# Side-chain changes in a minibinder against L-rhamnose mutarotase

A tryptophan on a surface loop is the landmark of this site on L-rhamnose mutarotase from *Deinococcus*. Proline-rich loops and a helical surface bearing a second tryptophan make up most of the rest. None of the binders described here has been made or assayed, and all structures and binding effects are computed.

The target sequence is MQRIASVIRLRPEHRDEYLRLHANPWPEVMATLRRVGVSNYSIFLHGDTLFSYLEFHGNSWEEAQAEIARDPKTREWWTHTDPCQEPVPGARPGEWWSTMTPVFLLE

The starting binder, of 78 residues, is SKLDADVLLFMFQRKLFRARVQAEWKVRDRRAAARAARESGAASPESERRTRERIREIIREYEEFVRSSTPEYLSSLQ

The two are predicted to dock like this:
Amino acid sequence: MQRIASVIRLRPEHRDEYLRLHANPWPEVMATLRRVGVSNYSIFLHGDTLFSYLEFHGNSWEEAQAEIARDPKTREWWTHTDPCQEPVPGARPGEWWSTMTPVFLLE
Amino acid sequence: SKLDADVLLFMFQRKLFRARVQAEWKVRDRRAAARAARESGAASPESERRTRERIREIIREYEEFVRSSTPEYLSSLQ
């Protein structure tokens, strides 16, 4: 099992849209995430920064992400969420969500 | 297959969209830094030229990314 935490900026002009989308998430998008082995998926907002955390129970996160992209409903969902976001300062070229380094775990 | 081609096209378009947004905020960041320098009296003709040069470089890097990404996408269809 992998713990994956990431950060991205929420564009202020799209804050209400982003919050509305996540208050009424699409069931097929959630079902796809569960099917590929994602659990305990949480998104937190502080200021204009979104923090996400998830647990992945599969063998390859890369393959899981490819399988998520095969879902047409998930791709439609991303057309609504992508415009609300932008990379954090210091993001690498092409990086959208920036993966965080784990620094402590208490099980 | 058609389904595979649809996924590849979507991911290619998404990649380009994300690169455009990244370039836009980099330019916004450089312009904001230049404005702050002018307001504090730290700006000079040299720093203004460097800002313009950096912005042109950001746009060029974005354009090069778009140009190199198209052959990669087309290759993936084979």

The binder's first helix runs from the target's Ala69, past Trp78 and Asp82, to the loops carrying Glu86 and the landmark Trp96. Each trial alters the working design, meaning the best design so far, and is compared with it.

## Arginine 18 to glutamine and phenylalanine 65 to histidine

The binder bearing arginine 18 to glutamine and phenylalanine 65 to histidine is predicted to outperform the starting design, and becomes the working design. Gln18 keeps the arginine's contact with the target's Trp96 but gives up its salt bridge to Asp82, which the binder's Arg14 also engages. Position 65, on the second helix, makes no lasting target contact in either form. The binder's N-terminus gains contacts with the target's Ala66 and Arg70, but neither change can be credited alone.

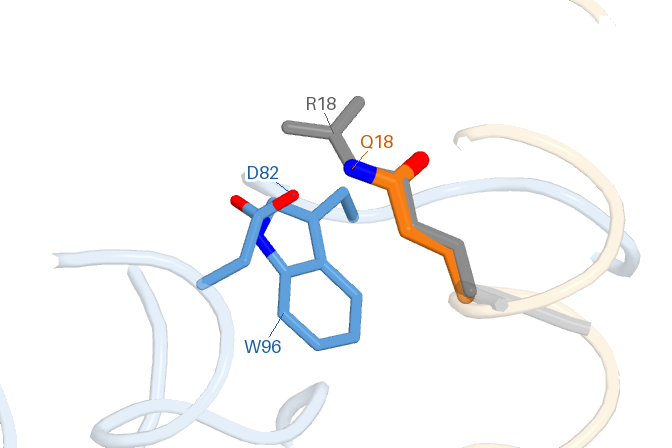
Arginine 18 to glutamine beside the target's Asp82 and Trp96, with the old side chain gray, the new one orange and target residues blue. Here and below, any dashes link polar atoms that lie close in one sampled model; the text goes by what most predictions agree on, which may be fewer bonds.

## Phenylalanine 10 to tyrosine and glutamine 18 to phenylalanine

Against the target, the variant with phenylalanine 10 to tyrosine and glutamine 18 to phenylalanine is predicted to perform on par with the working design, which stands. Tyr10 still lies against the target's Arg75 and Trp78, exchanging Thr79 for Ala69. Phe18 reaches Gly94 as well as Trp96, without evident net benefit.

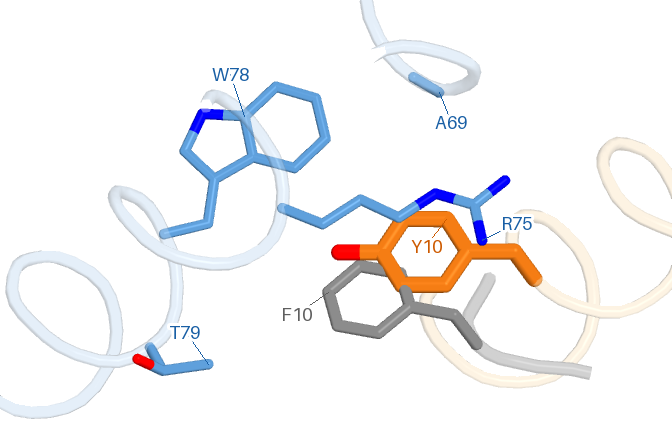
Phenylalanine 10 to tyrosine, with the target's Ala69, Arg75, Trp78 and Thr79.

## Methionine 11 to leucine and glutamine 18 to asparagine

Once methionine 11 to leucine and glutamine 18 to asparagine are introduced, the modelled interaction weakens sharply, and both are discarded. Met11 rests against the target's Ala69 and Trp78, whereas the branched leucine only grazes Ala69. Asn18 retains Trp96 and adds a hydrogen bond to the backbone of Gly94. These contacts do not establish which change is responsible.

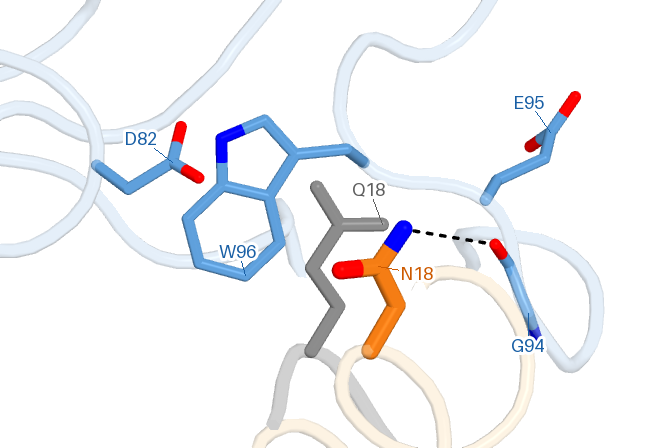
Glutamine 18 to asparagine, with the target's Asp82, Gly94, Glu95 and Trp96.

## Arginine 14 to lysine and tryptophan 25 to aspartate

In the presence of arginine 14 to lysine and tryptophan 25 to aspartate, predicted binding appears diminished, so the working design stays. Lys14 preserves both the contact with the target's Trp78 and the salt bridge to Asp82. Asp25 replaces a ring lying against the target's Glu86 and Pro89 with a negative charge close to Glu86. Repulsion and lost packing are the likelier causes, although the lysine may contribute.

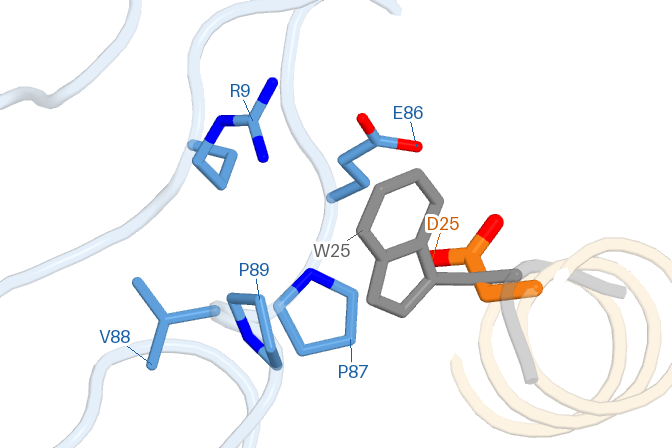
Tryptophan 25 to aspartate, with the target's Arg9 and residues Glu86 to Pro89.

## Glutamine 18 to tryptophan and glutamine 22 to tyrosine

With glutamine 18 to tryptophan and glutamine 22 to tyrosine, the computed interaction is essentially undisturbed, and neither is adopted. Trp18 meets the target's Trp96 and hydrogen-bonds to Asp82. Gln22 touches the target's Pro87 and bonds to the backbone of Ala91, Arg92 and Gly94. Tyrosine keeps only the Ala91 bond but spreads over Pro87 and Ala91 to Pro93, so packing may compensate for lost polar contacts.

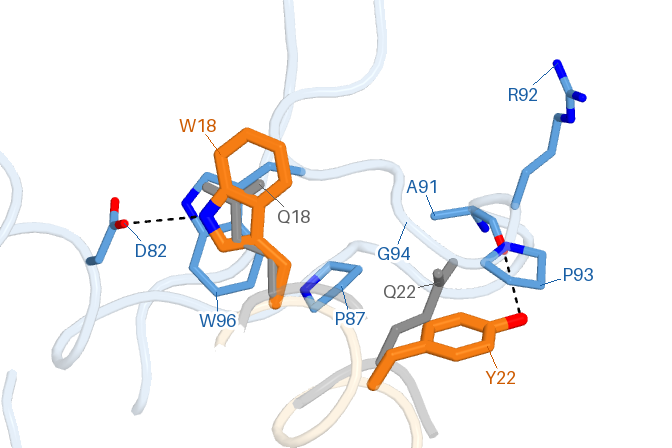
Glutamine 18 to tryptophan and glutamine 22 to tyrosine, with the target's Asp82, Pro87, Ala91 to Gly94, and Trp96.

## Lysine 2 to tyrosine and phenylalanine 10 to glutamine

The binder bearing lysine 2 to tyrosine and phenylalanine 10 to glutamine is predicted to underperform the working design by a wide margin, and is set aside. Tyr2 only brushes the target's Arg70, losing the backbone hydrogen bond made by Lys2. Gln10 hydrogen-bonds to the target's Arg75 but leaves Trp78 and Thr79. A flexible amide is probably a poor substitute for a ring on this surface, though its effect is not isolated.

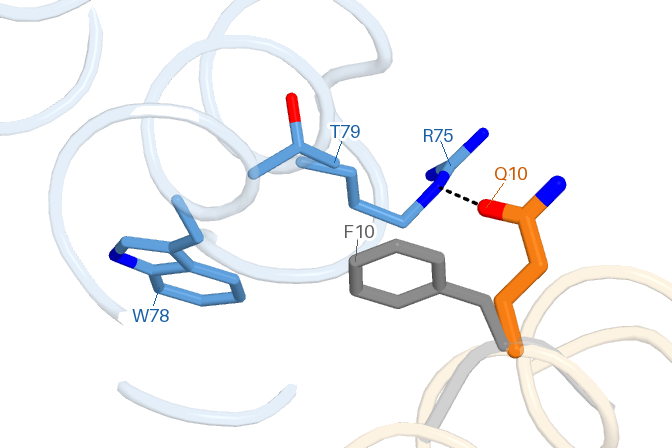
Phenylalanine 10 to glutamine, with the target's Arg75, Trp78 and Thr79.

## Leucine 3 to glutamate and glutamine 18 to isoleucine

The variant with leucine 3 to glutamate and glutamine 18 to isoleucine is expected to perform about as well as the working design, which is retained. Glu3 loses the leucine's contacts with the target's Ala66 and Arg70, while Ile18 touches Gly94 and Trp96. Either the N-terminal packing matters little or the changes offset each other.

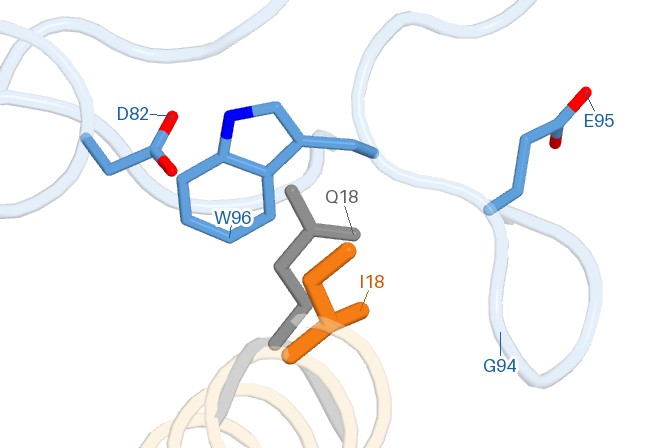
Glutamine 18 to isoleucine, with the target's Asp82, Gly94, Glu95 and Trp96.

## Tryptophan 25 to methionine

Once tryptophan 25 to methionine is introduced, the predicted interaction strengthens, and this variant becomes the working design. Methionine stays against the target's Glu86 and trades Pro89 for Pro87. The binder's Arg28 also no longer sits close to the like-charged Arg11 of the target. A flexible, uncharged side chain may fit this loop more easily than the rigid indole.

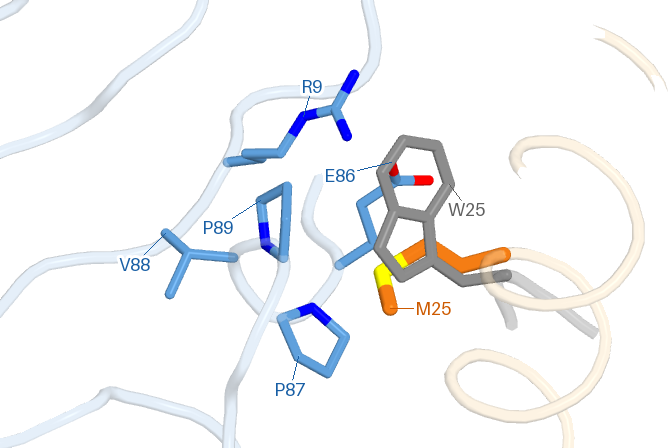
Tryptophan 25 to methionine, with the target's Arg9 and residues Glu86 to Pro89.

## Phenylalanine 17 to tyrosine

In the presence of phenylalanine 17 to tyrosine, modelled binding appears unaffected, and the phenylalanine is kept. Its ring lies against the target's Asp82 and Pro83, whereas tyrosine only skims these and Arg11. The added hydroxyl finds no steady hydrogen bond, which may explain why it brings no advantage.

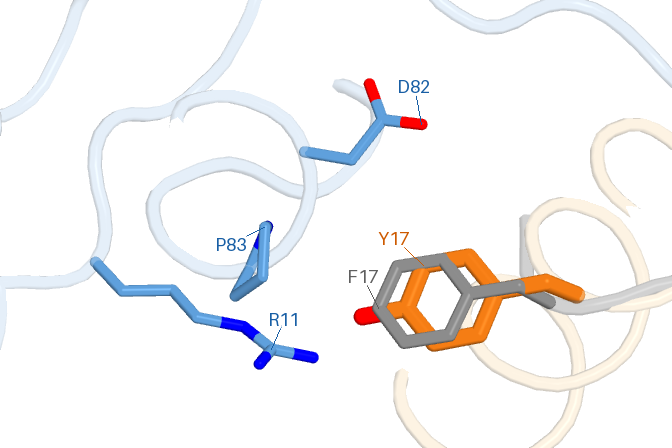
Phenylalanine 17 to tyrosine, with the target's Arg11, Asp82 and Pro83.

## Alanine 5 to proline and valine 21 to threonine

Owing to alanine 5 to proline and valine 21 to threonine, the predicted interaction is reinforced, and both enter the working design. Position 5 has no stable target contact before or after, and Thr21 meets the target's Glu86 and Trp96 as valine does. A salt bridge from the binder's Asp6 to the target's Arg75 is lost, so the contacts do not explain the gain. Proline might steady the start of the helix, or threonine might better suit a partly polar neighborhood.

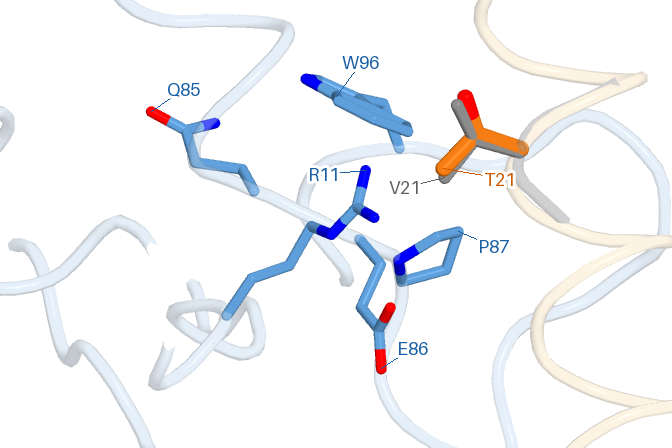
Valine 21 to threonine, with the target's Arg11, Gln85, Glu86, Pro87 and Trp96.

## Glutamate 61 to alanine and serine 76 to alanine

The binder bearing glutamate 61 to alanine and serine 76 to alanine is predicted to perform like the working design, and is not pursued. Both positions belong to the second helix, and neither engages the target consistently in either form.

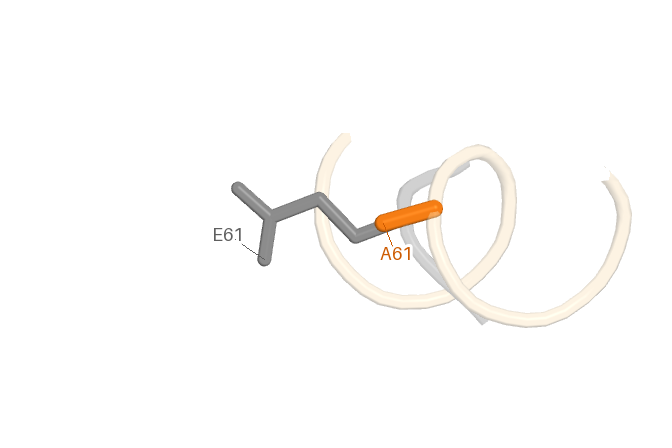
Glutamate 61 to alanine, with no target residue near enough to be drawn.

## Glutamate 61 to alanine alone

The glutamate 61 to alanine variant is also expected to match the working design, which continues unchanged. Position 61 again lacks a steady target contact, and the result suggests that the preceding pair does not conceal opposing effects.

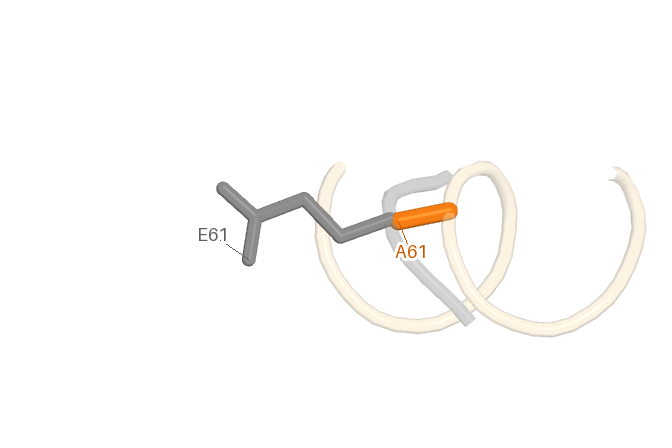
Glutamate 61 to alanine, which lies too far from the target for any of its residues to be shown.

## Methionine 11 to leucine and phenylalanine 17 to tyrosine

Once methionine 11 to leucine and phenylalanine 17 to tyrosine are introduced, the computed interaction persists about unaltered, and neither is carried forward. Position 11 shifts from the target's Trp78 to Ala69, and Tyr17 keeps Asp82 but loses Pro83. Leucine is thus tolerated here, which casts suspicion on Asn18, or on its pairing with leucine, in the earlier loss, although the working design has since changed.

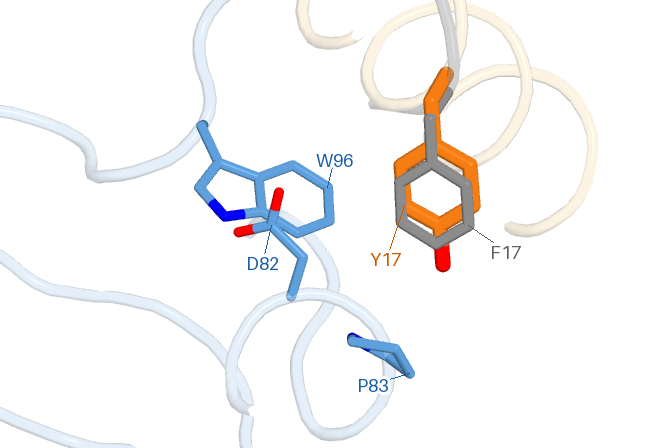
Phenylalanine 17 to tyrosine, with the target's Asp82, Pro83 and Trp96.

## Arginine 14 to methionine and glutamine 22 to leucine

In the presence of arginine 14 to methionine and glutamine 22 to leucine, predicted binding appears greatly diminished, and both are dropped. Met14 still touches the target's Trp78, and Leu22 its Pro87. These nonpolar side chains cannot, however, form the salt bridge to Asp82 or the hydrogen bonds to the loop backbone. The missing polar contacts plausibly explain the decline, in unknown proportions.

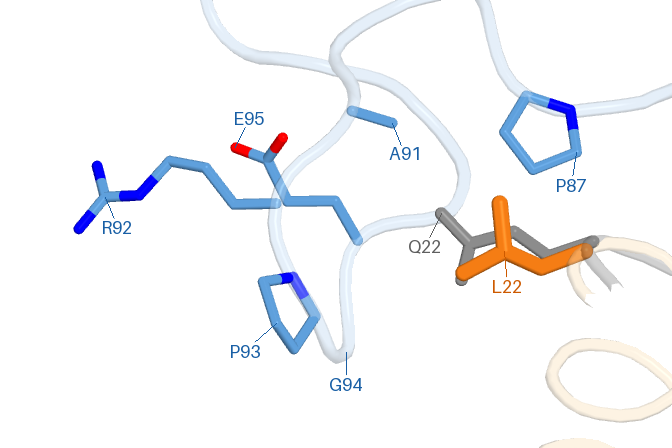
Glutamine 22 to leucine, with the target's Pro87 and residues Ala91 to Glu95.

## Phenylalanine 10 to aspartate and arginine 14 to leucine

With phenylalanine 10 to aspartate and arginine 14 to leucine, the predicted interaction is severely undermined, and the working design remains. The variant cannot be placed reliably on the target, so its contacts are unknown. It lacks both the ring that covers the target's Arg75, Trp78 and Thr79 and the charge that pairs with Asp82, a double loss that may unseat the helix.

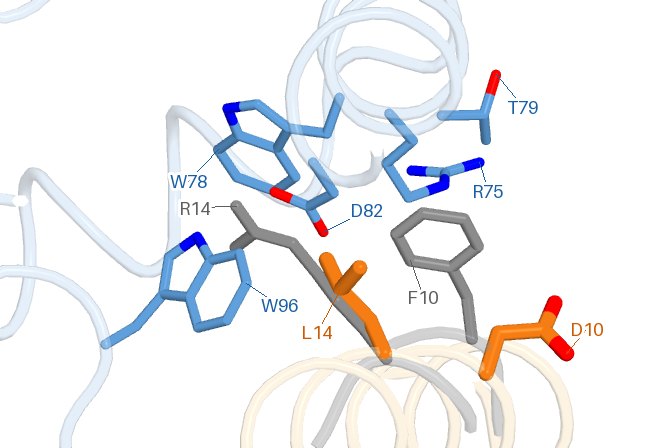
Phenylalanine 10 to aspartate and arginine 14 to leucine, overlaid on the earlier design's pose, with the target's Arg75, Trp78, Thr79, Asp82 and Trp96.

## Leucine 3 to phenylalanine and phenylalanine 10 to tyrosine

The binder bearing leucine 3 to phenylalanine and phenylalanine 10 to tyrosine is predicted to fall far short of the working design, and is not kept. Phe3 retains the target's Ala66 and Arg70, while Tyr10 keeps Arg75 and Trp78 but loses Thr79. The binder's Val7 parts from the target's Ala69 and Arg75, and its Met11 from Trp78. Because Tyr10 is tolerated in an earlier trial, the bulkier Phe3, or the combination in this background, may be displacing this end of the helix.

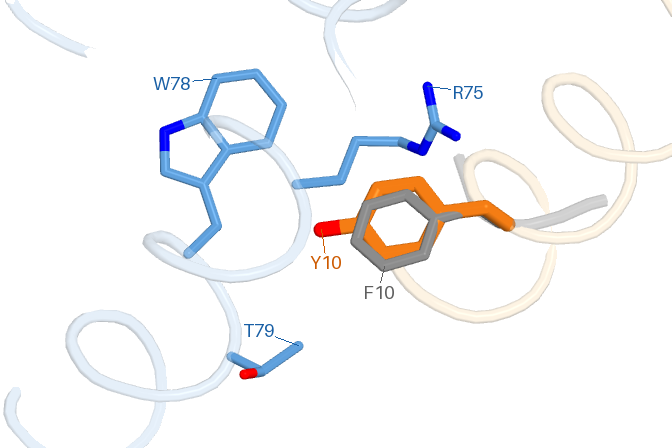
Phenylalanine 10 to tyrosine, with the target's Arg75, Trp78 and Thr79.

## What the target asks of a binder

The best design overall carries Pro5, Gln18, Thr21, Met25 and His65. It is predicted to bind far better than the starting design, through a confidently modelled interface.

Its sequence is SKLDPDVLLFMFQRKLFQARTQAEMKVRDRRAAARAARESGAASPESERRTRERIREIIREYEEHVRSSTPEYLSSLQ

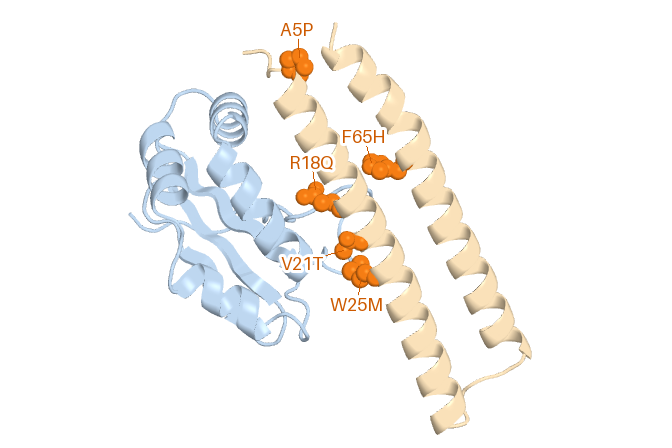
The whole final complex, with the target pale blue, the binder pale orange and side chains that differ from the start as orange spheres.

The predictions favor a helix with phenylalanine at position 10, against the target's Arg75, Trp78 and Thr79, and a positive side chain at 14, preferably arginine, paired with Asp82. Nonpolar residues at 3, 7 and 11 cover the target's helical surface, and an aromatic ring at 17 lies by Asp82 and Pro83. Along the target's loops, the favored binder has threonine at 21 beside Glu86 and Trp96, glutamine at 22 to bond with exposed backbone, methionine at 25 against Pro87, and arginine at 28 to pair with Glu86. Position 18, beside Trp96, accepts glutamine or several larger or hydrophobic residues.

The predictions disfavor a negative charge at 25, a polar non-aromatic residue at 10, and purely nonpolar replacements at 14 and 22, with asparagine at 18 and phenylalanine at 3 also suspect. Each of these cautions rests on paired changes, so it holds most firmly for the combination tested.